Side-chain replacements in a minibinder against a bacterial ribonuclease

The target was a bacterial ribonuclease, or possibly one domain of it, with this sequence: MIWRRLLSLCLLVLALASGACSPRVDSGPAGSEISLEALPAEAQATYALIRRGGPFPYSKDGTTFFNREGLLPARPRGHYKEYTVPTPGSRDRGARRIVAGGDPKASGDFWYTEDHYRSFRRIRE

Its site comprised a helical face, including Ala41, Glu42, Ala45 and Leu49, and two proline-containing loop segments, Gly54 to Ser59 and Pro86 to Arg93.

The starting binder was a three-helix protein of 63 residues: DEEDEKEMKKFAEEMVELVKEASPKEAKILVAYFKVVVARNKGDDESYKKAYEEMKKLIKELQ

A model of the two together, with the target as the first chain:
Amino acid sequence: MIWRRLLSLCLLVLALASGACSPRVDSGPAGSEISLEALPAEAQATYALIRRGGPFPYSKDGTTFFNREGLLPARPRGHYKEYTVPTPGSRDRGARRIVAGGDPKASGDFWYTEDHYRSFRRIRE
Amino acid sequence: DEEDEKEMKKFAEEMVELVKEASPKEAKILVAYFKVVVARNKGDDESYKKAYEEMKKLIKELQ
């Protein structure tokens, strides 16, 4: 049935995200990028779930990230959503997040933080 | 707390449905990820490490 093929495509996108992008001369903020394959496995799984629209384990997942410190490109309120990445050694949600902008099924606007929004690297798909 | 348990139960139910429709390889990754989340919420570092290493291995094999 067609939904099994759609599910496979979501996870396959995780597996095929490497190597397709052209090198960029103009990096995002401060030249900080990280390839999808270089993310911790928990973050790679979280990214795949964001792309398919869930499910997510925490009530704060999918809520608006306001970008008050302006570390990400300026966008209308509601553009960015935050998602928790499980962190080893922490009983709470920890400091790891992915911030996704716009339509999560569209590519190209994903940001990774390990320090609770104090710095970001753009996820290179 | 009660809100966190309710959210975790909802997550678990949705993951079961996703696993049922996934391919065998994808299902193993999803199960490993679920175990990571559960282990973190319990503070069970040993189970976390085991599930993490399995998930990492499976993701690598998919690539």

All structures and effects on binding were predicted rather than measured, and they may be mistaken. Each candidate was made from the best design so far and compared with it.

1. Predicted binding under Lys42 to Val was greatly impaired. Lys42, in binder helix 2, had no steady contact with the target, yet the candidate could not be placed confidently. No lost contact explained this, although β-branched valine suits helices less well than lysine and may have disturbed the fold.

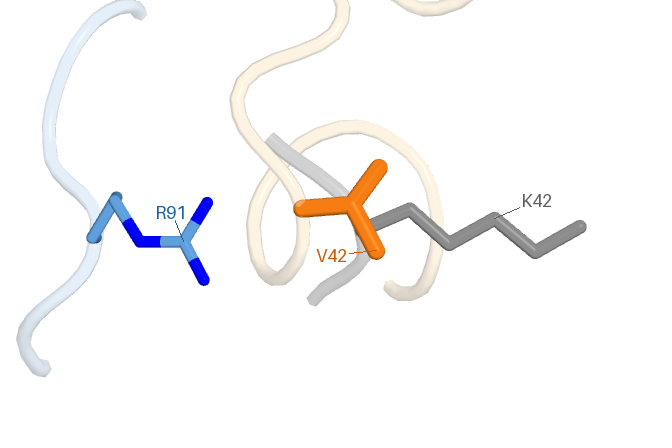
Binder Lys42 to Val near target Arg91, with the old side chain in gray, the new one in orange and the target in blue. Here and below, any dashes link polar atoms that lie close in one sampled model; the discussion ignores those that don't recur across predictions.

2. Replacing Tyr33 with His was predicted to make the binder bind far worse. From helix 2, the tyrosine had rested against target Ala45, Leu49 and Pro86, and with histidine no reliable pose emerged. The smaller, more polar ring was probably a poor match for this nonpolar patch between helix and loop.

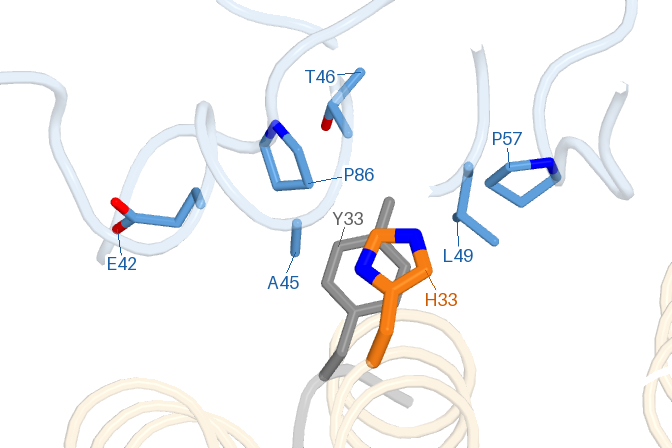
Binder Tyr33 to His among target Ala45, Leu49 and Pro86.

3. The candidate with Leu18 to Phe, Ala22 to Ser and Ile59 to Ala was modelled as a much weaker binder than the best design so far. Leu18 had touched target Arg52, and Ile59 target Ala41 and Gln44, while Ala22 had no steady partner. The new complex was uncertain. Added bulk at position 18 or lost bulk at 59 could have contributed, but the effects were inseparable.

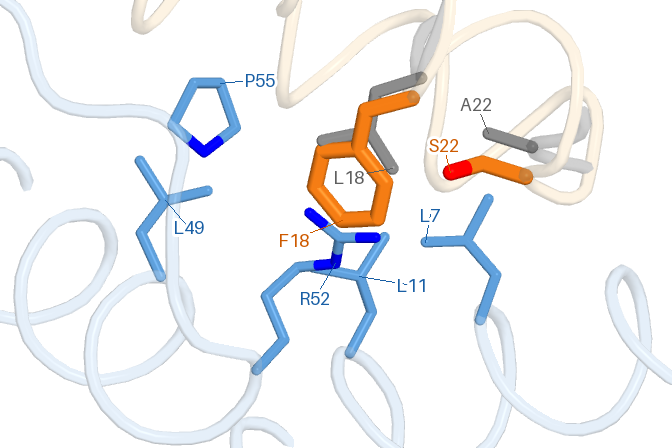
Binder Leu18 to Phe and Ala22 to Ser, overlaid on the earlier pose near target Leu49, Arg52 and Pro55.

4. Computed binding under Ala22 to Met, Gly43 to Asp and Met55 to Val was severely impaired. Met55 in helix 3 had lain against target Ala41 and Glu42, whereas the two loop positions offered only a glancing contact from Gly43 to target Arg91. No dependable pose remained. Shortening residue 55 and removing a flexible loop glycine were both plausible costs.

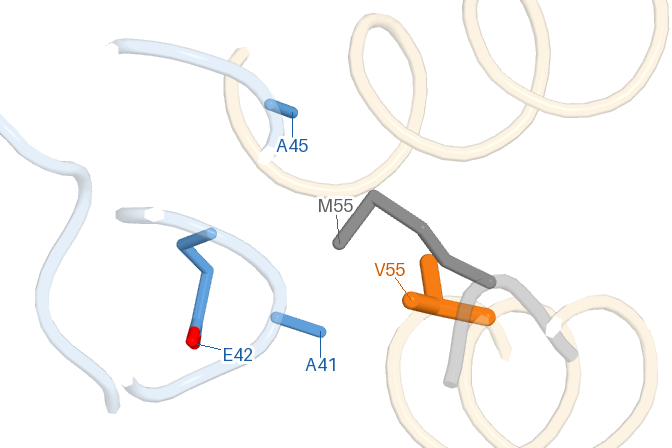
Binder Met55 to Val, overlaid on the earlier pose beside target Ala41, Glu42 and Ala45.

5. Together, Glu14 to Lys, Glu21 to Leu and Glu26 to Asp were expected to make binding far worse. Glu14 had leaned on target Pro55, while Glu21 grazed target Arg4 and Glu26 grazed target Leu7, Ser8 and Leu11. The candidate had no well-defined placement. Its less negative helix 1 may have suited nearby target arginines poorly, though no single replacement could be blamed.

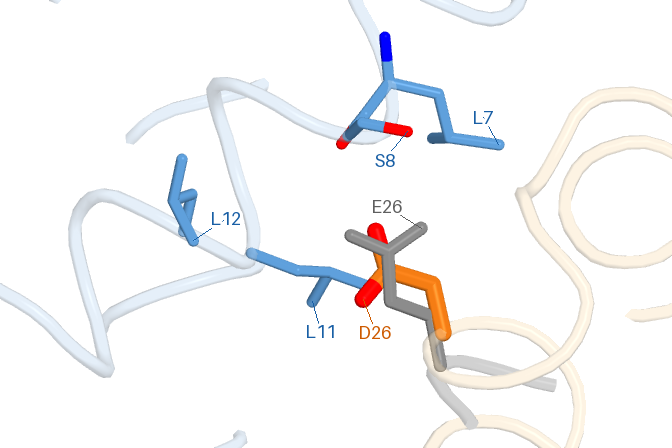
Binder Glu26 to Asp, overlaid on the earlier pose near target Leu7, Ser8 and Leu11.

6. The candidate with Arg40 to Glu, Lys42 to Pro and Met55 to Lys was a far weaker predicted binder. Position 40 exchanged a hydrogen bond to the target Ser90 backbone for one to target Tyr58. Lys55 lost the methionine's contacts with target Ala41 and Glu42, and position 42 still had no steady partner. The binder shifted, bringing its Ile29 onto target Gln44 and Ala45 and parting its Glu7 and Asn41 from target Tyr58. Proline in a helix and charge at a packing position were both possible causes.

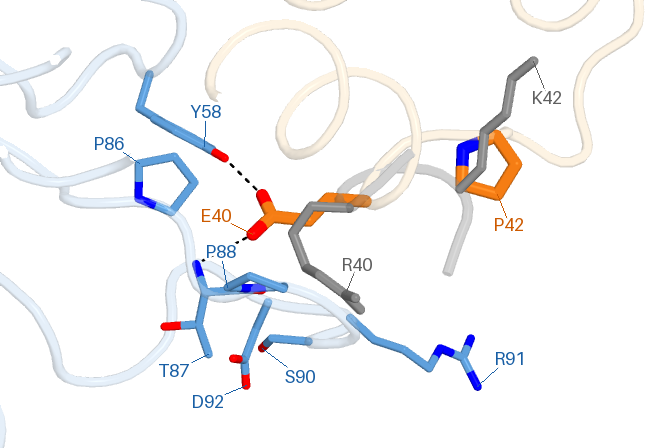
Binder Arg40 to Glu and Lys42 to Pro with target Tyr58, Pro86 and Ser90.

7. Predicted binding under Leu18 to Met was strongly impaired. Leucine had packed against target Arg52, and methionine left the pose unresolved. As both side chains are nonpolar and similar in size, the result suggested that leucine's compact, branched shape mattered.

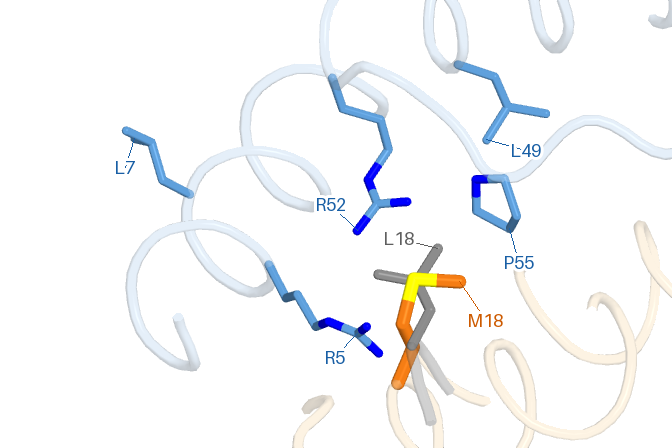
Binder Leu18 to Met near target Leu49, Arg52 and Pro55.

8. Replacing Glu14 with Gln was computed to make the binder bind much worse. Glutamate had sat against target Pro55, and no trustworthy arrangement was found with glutamine. The replacement kept the shape and removed the charge, hinting at an electrostatic role that the proline contact did not explain.

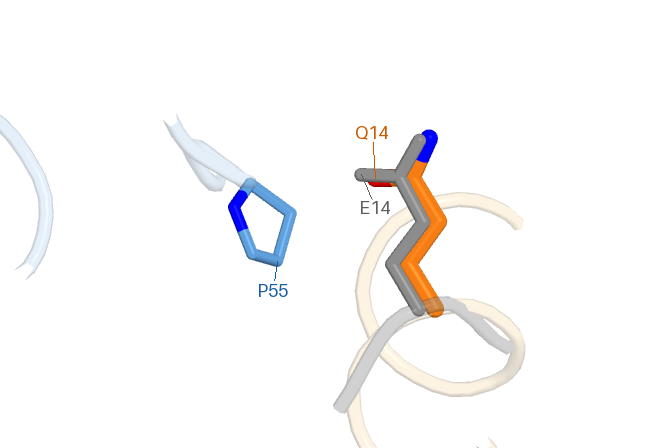
Binder Glu14 to Gln beside target Pro55.

9. The candidate with Phe11 to Val, Leu18 to Glu and Arg40 to Tyr was predicted to be a much weaker binder. Phe11 had covered target Pro55, Phe56 and Pro57, Leu18 had met target Arg52, and Arg40 had bonded to the target Ser90 backbone. New contacts could not be assigned with confidence. Aromatic rings stack well on prolines, so losing Phe11 was a likely cost, but it was not tested alone.

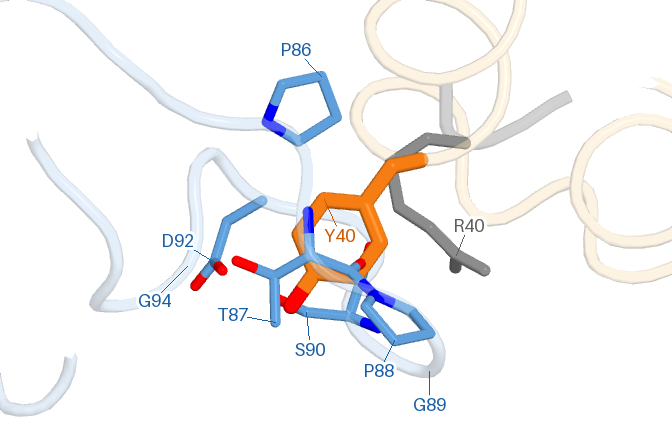
Binder Arg40 to Tyr, overlaid on the earlier pose by target Pro86, Thr87, Ser90 and Asp92.

10. Modelled binding under Met55 to Ile was greatly impaired. Isoleucine did not maintain the packing against target Ala41 and Glu42. As in candidate 6, the binder moved, its Ile29 reaching target Gln44 and Ala45 while its Glu7 and Asn41 left target Tyr58. Nonpolar character alone seemed insufficient here, perhaps because branching next to the backbone fitted badly. The starting binder remained the best design so far.

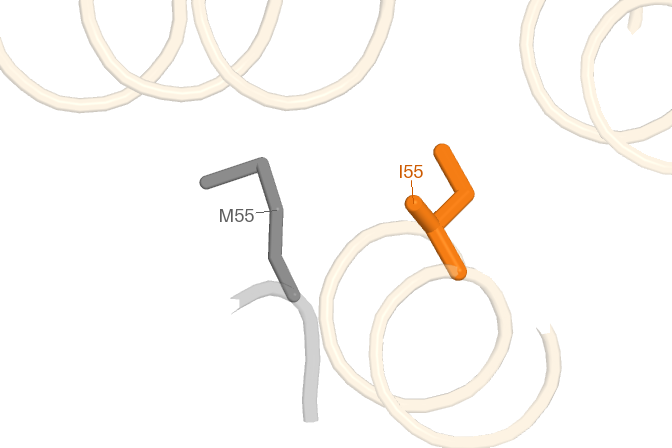
Binder Met55 to Ile, with the old binder overlaid on the new pose and no target residue near enough to draw.

11. Replacing Arg40 with Gln was predicted to make the binder bind better. Arginine had hydrogen-bonded to the target Ser90 backbone. Glutamine instead bonded to target Tyr58 and the backbone of target Thr87 and Asp92, and it packed against target Pro86. Its neutral amide can both donate and accept hydrogen bonds, which probably suited this loop better than a purely donating arginine or the purely accepting glutamate of candidate 6. Gln40 was carried forward.

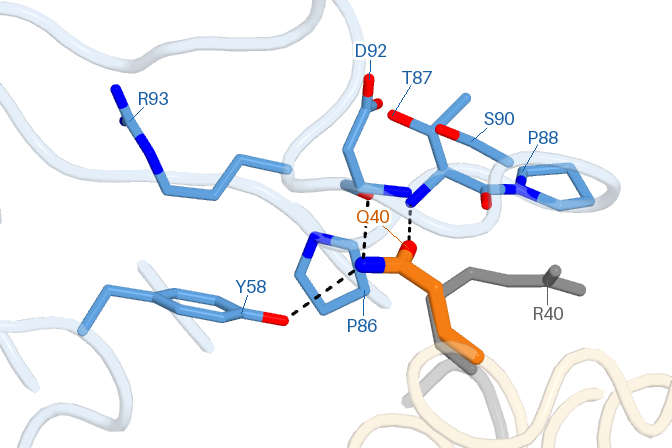
Binder Arg40 to Gln among target Tyr58, Pro86, Thr87, Ser90 and Asp92.

12. The candidate with Asn41 to His, Met55 to Leu and Leu62 to Ala was a stronger predicted binder than the best design so far. His41 gave up the asparagine's hydrogen bond to target Tyr58, Leu55 kept contact with target Ala41 but not Glu42, and position 62 had no steady contact before or after. Elsewhere, binder Glu7 gained a hydrogen bond to target Ser59. These contacts did not clearly explain the gain, and no replacement could be credited alone. Leucine may have been tolerated because, like methionine, it is sizeable, nonpolar and not β-branched. All three replacements were carried forward.

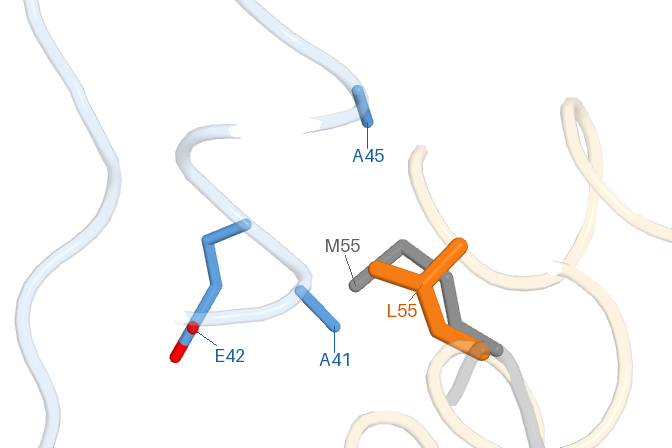
Binder Met55 to Leu near target Ala41, Glu42 and Ala45, with the old binder overlaid on the new pose.

13. Computed binding under Glu7 to Gln, Asp45 to Glu and Tyr48 to Phe was severely impaired. Phe48 still lay against target Thr87 and Pro88 but lacked the hydroxyl that had allowed hydrogen bonds to target Glu42 and the Pro86 backbone. Gln7 traded the bond to target Ser59 for one to the target Phe56 backbone and packed along target Pro57 to Ser59, while residue 45 still only brushed target Gly89. Binder Asp4 gained bonds to target Ser59, and binder Tyr52 left target Ala41. The missing hydroxyl may have outweighed the gains, although its effect was not isolated.

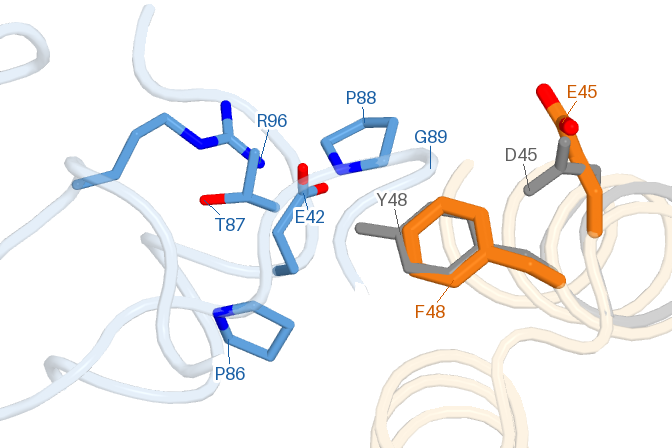
Binder Tyr48 to Phe and Asp45 to Glu with target Glu42 and Pro86 to Gly89.

14. Together, Glu14 to Gln, Asp45 to Ser and Leu55 to Ala were expected to make binding much worse. Gln14 stayed against target Pro55, but Ser45 lost the faint contact with target Gly89 and Ala55 no longer reached target Ala41. The binder repositioned, separating its Glu7 from target Ser59 and its Gln40 from target Pro86. Glu14 to Gln had already been unfavorable alone in the starting binder, and the small alanine may have added to the loss.

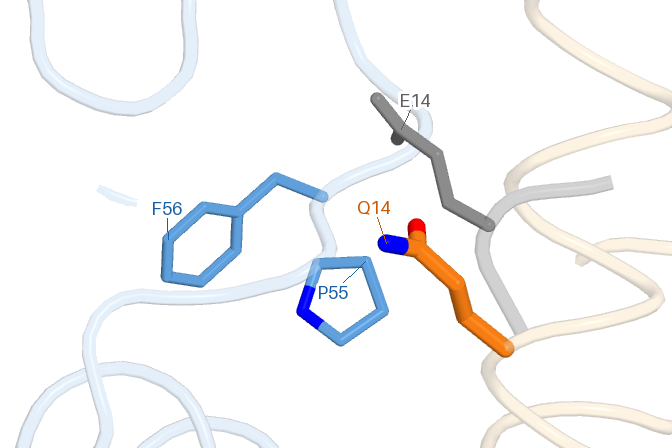
Binder Glu14 to Gln beside target Pro55 and Phe56.

15. The Met8 to Gln candidate was modelled as a weaker binder than the best design so far. Methionine had only skimmed target Pro57, and glutamine made no steady contact. Binder Glu7 lost its bond to target Ser59, while binder Gln40 left target Pro86 and switched a backbone bond from target Thr87 to Ser90. Met8 may therefore have helped indirectly, by positioning the binder's helices.

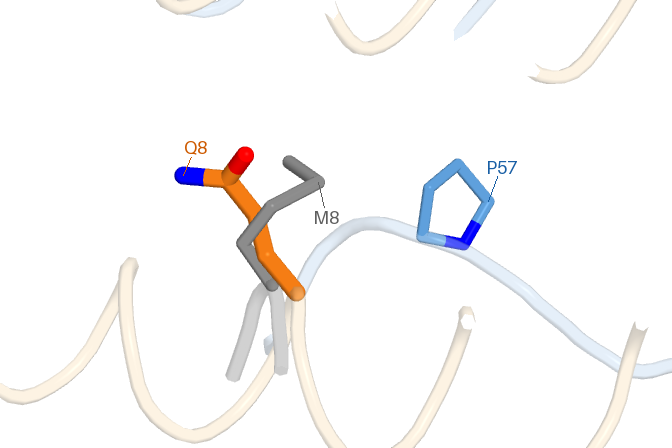
Binder Met8 to Gln near target Pro57.

16. Predicted binding under Tyr33 to Trp was greatly impaired. Tryptophan retained the contacts with target Ala45 and Leu49 but touched target Pro57 in place of Pro86. Taken with the histidine result, this suggested a space matched to tyrosine, where neither a smaller nor a larger ring served as well.

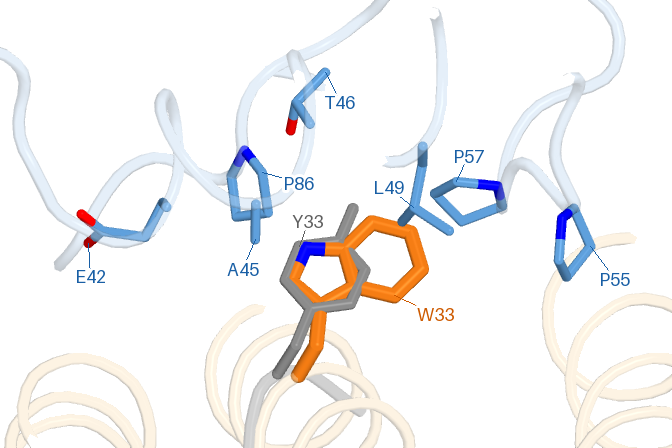
Binder Tyr33 to Trp among target Ala45, Leu49, Pro57 and Pro86.

17. Combining Glu7 to Asp, Phe11 to Leu and Glu26 to Ser was computed to make the binder bind far worse. Asp7 lost the hydrogen bond to target Ser59, and Leu11 kept target Pro57 but not Pro55 or Phe56. Position 26, previously without a steady partner, came marginally near target Arg52. Despite some new packing elsewhere, binder Gln40 and Tyr48 lost their backbone bonds to target Thr87 and Pro86, respectively. The smaller helix 1 side chains may together have loosened the fit against both target loops.

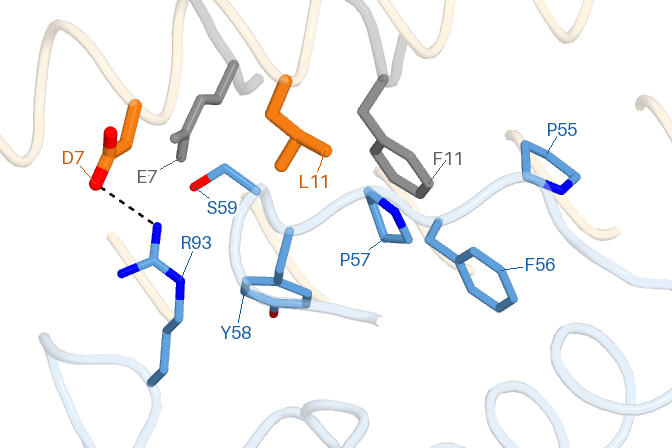
Binder Phe11 to Leu and Glu7 to Asp along target Pro55 to Ser59.

The best design overall was candidate 12, which carried Arg40 to Gln, Asn41 to His, Met55 to Leu and Leu62 to Ala. It was predicted to bind far better than the starting binder, with a confidently modelled interface.

Its sequence was: DEEDEKEMKKFAEEMVELVKEASPKEAKILVAYFKVVVAQHKGDDESYKKAYEELKKLIKEAQ

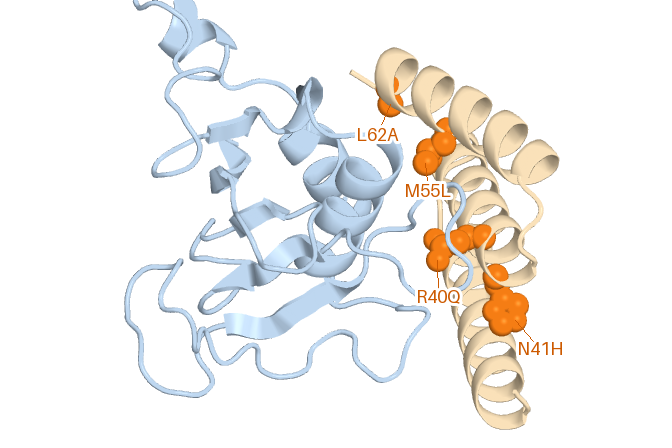
The final complex, with the target in pale blue, the binder in pale orange and the side chains that differ from the start as orange spheres.

Against this target, the predictions favored closely fitted aromatic rings on the proline-rich surface, supported by hydrogen bonds to loop backbone. Binder Phe11 covered target Pro55 to Pro57, binder Tyr33 spanned target Ala45, Leu49 and Pro86, and binder Tyr48 linked target Glu42 to the Pro86 loop, though positions 11 and 48 were varied only in combinations. Elsewhere on the binder, they favored a neutral amide at 40, leucine at 18, glutamate at 14, methionine at 8 and, less certainly, a sizeable nonpolar side chain without β-branching at 55 and a glutamate at 7 reaching target Ser59. Binder Met15, Val36, Val37, Tyr52 and Ile59 completed the packing but were not examined individually. The predictions disfavored resizing the ring at 33, removing the charge at 14 and placing valine at 42 or isoleucine at 55, so even apparently conservative replacements warranted caution.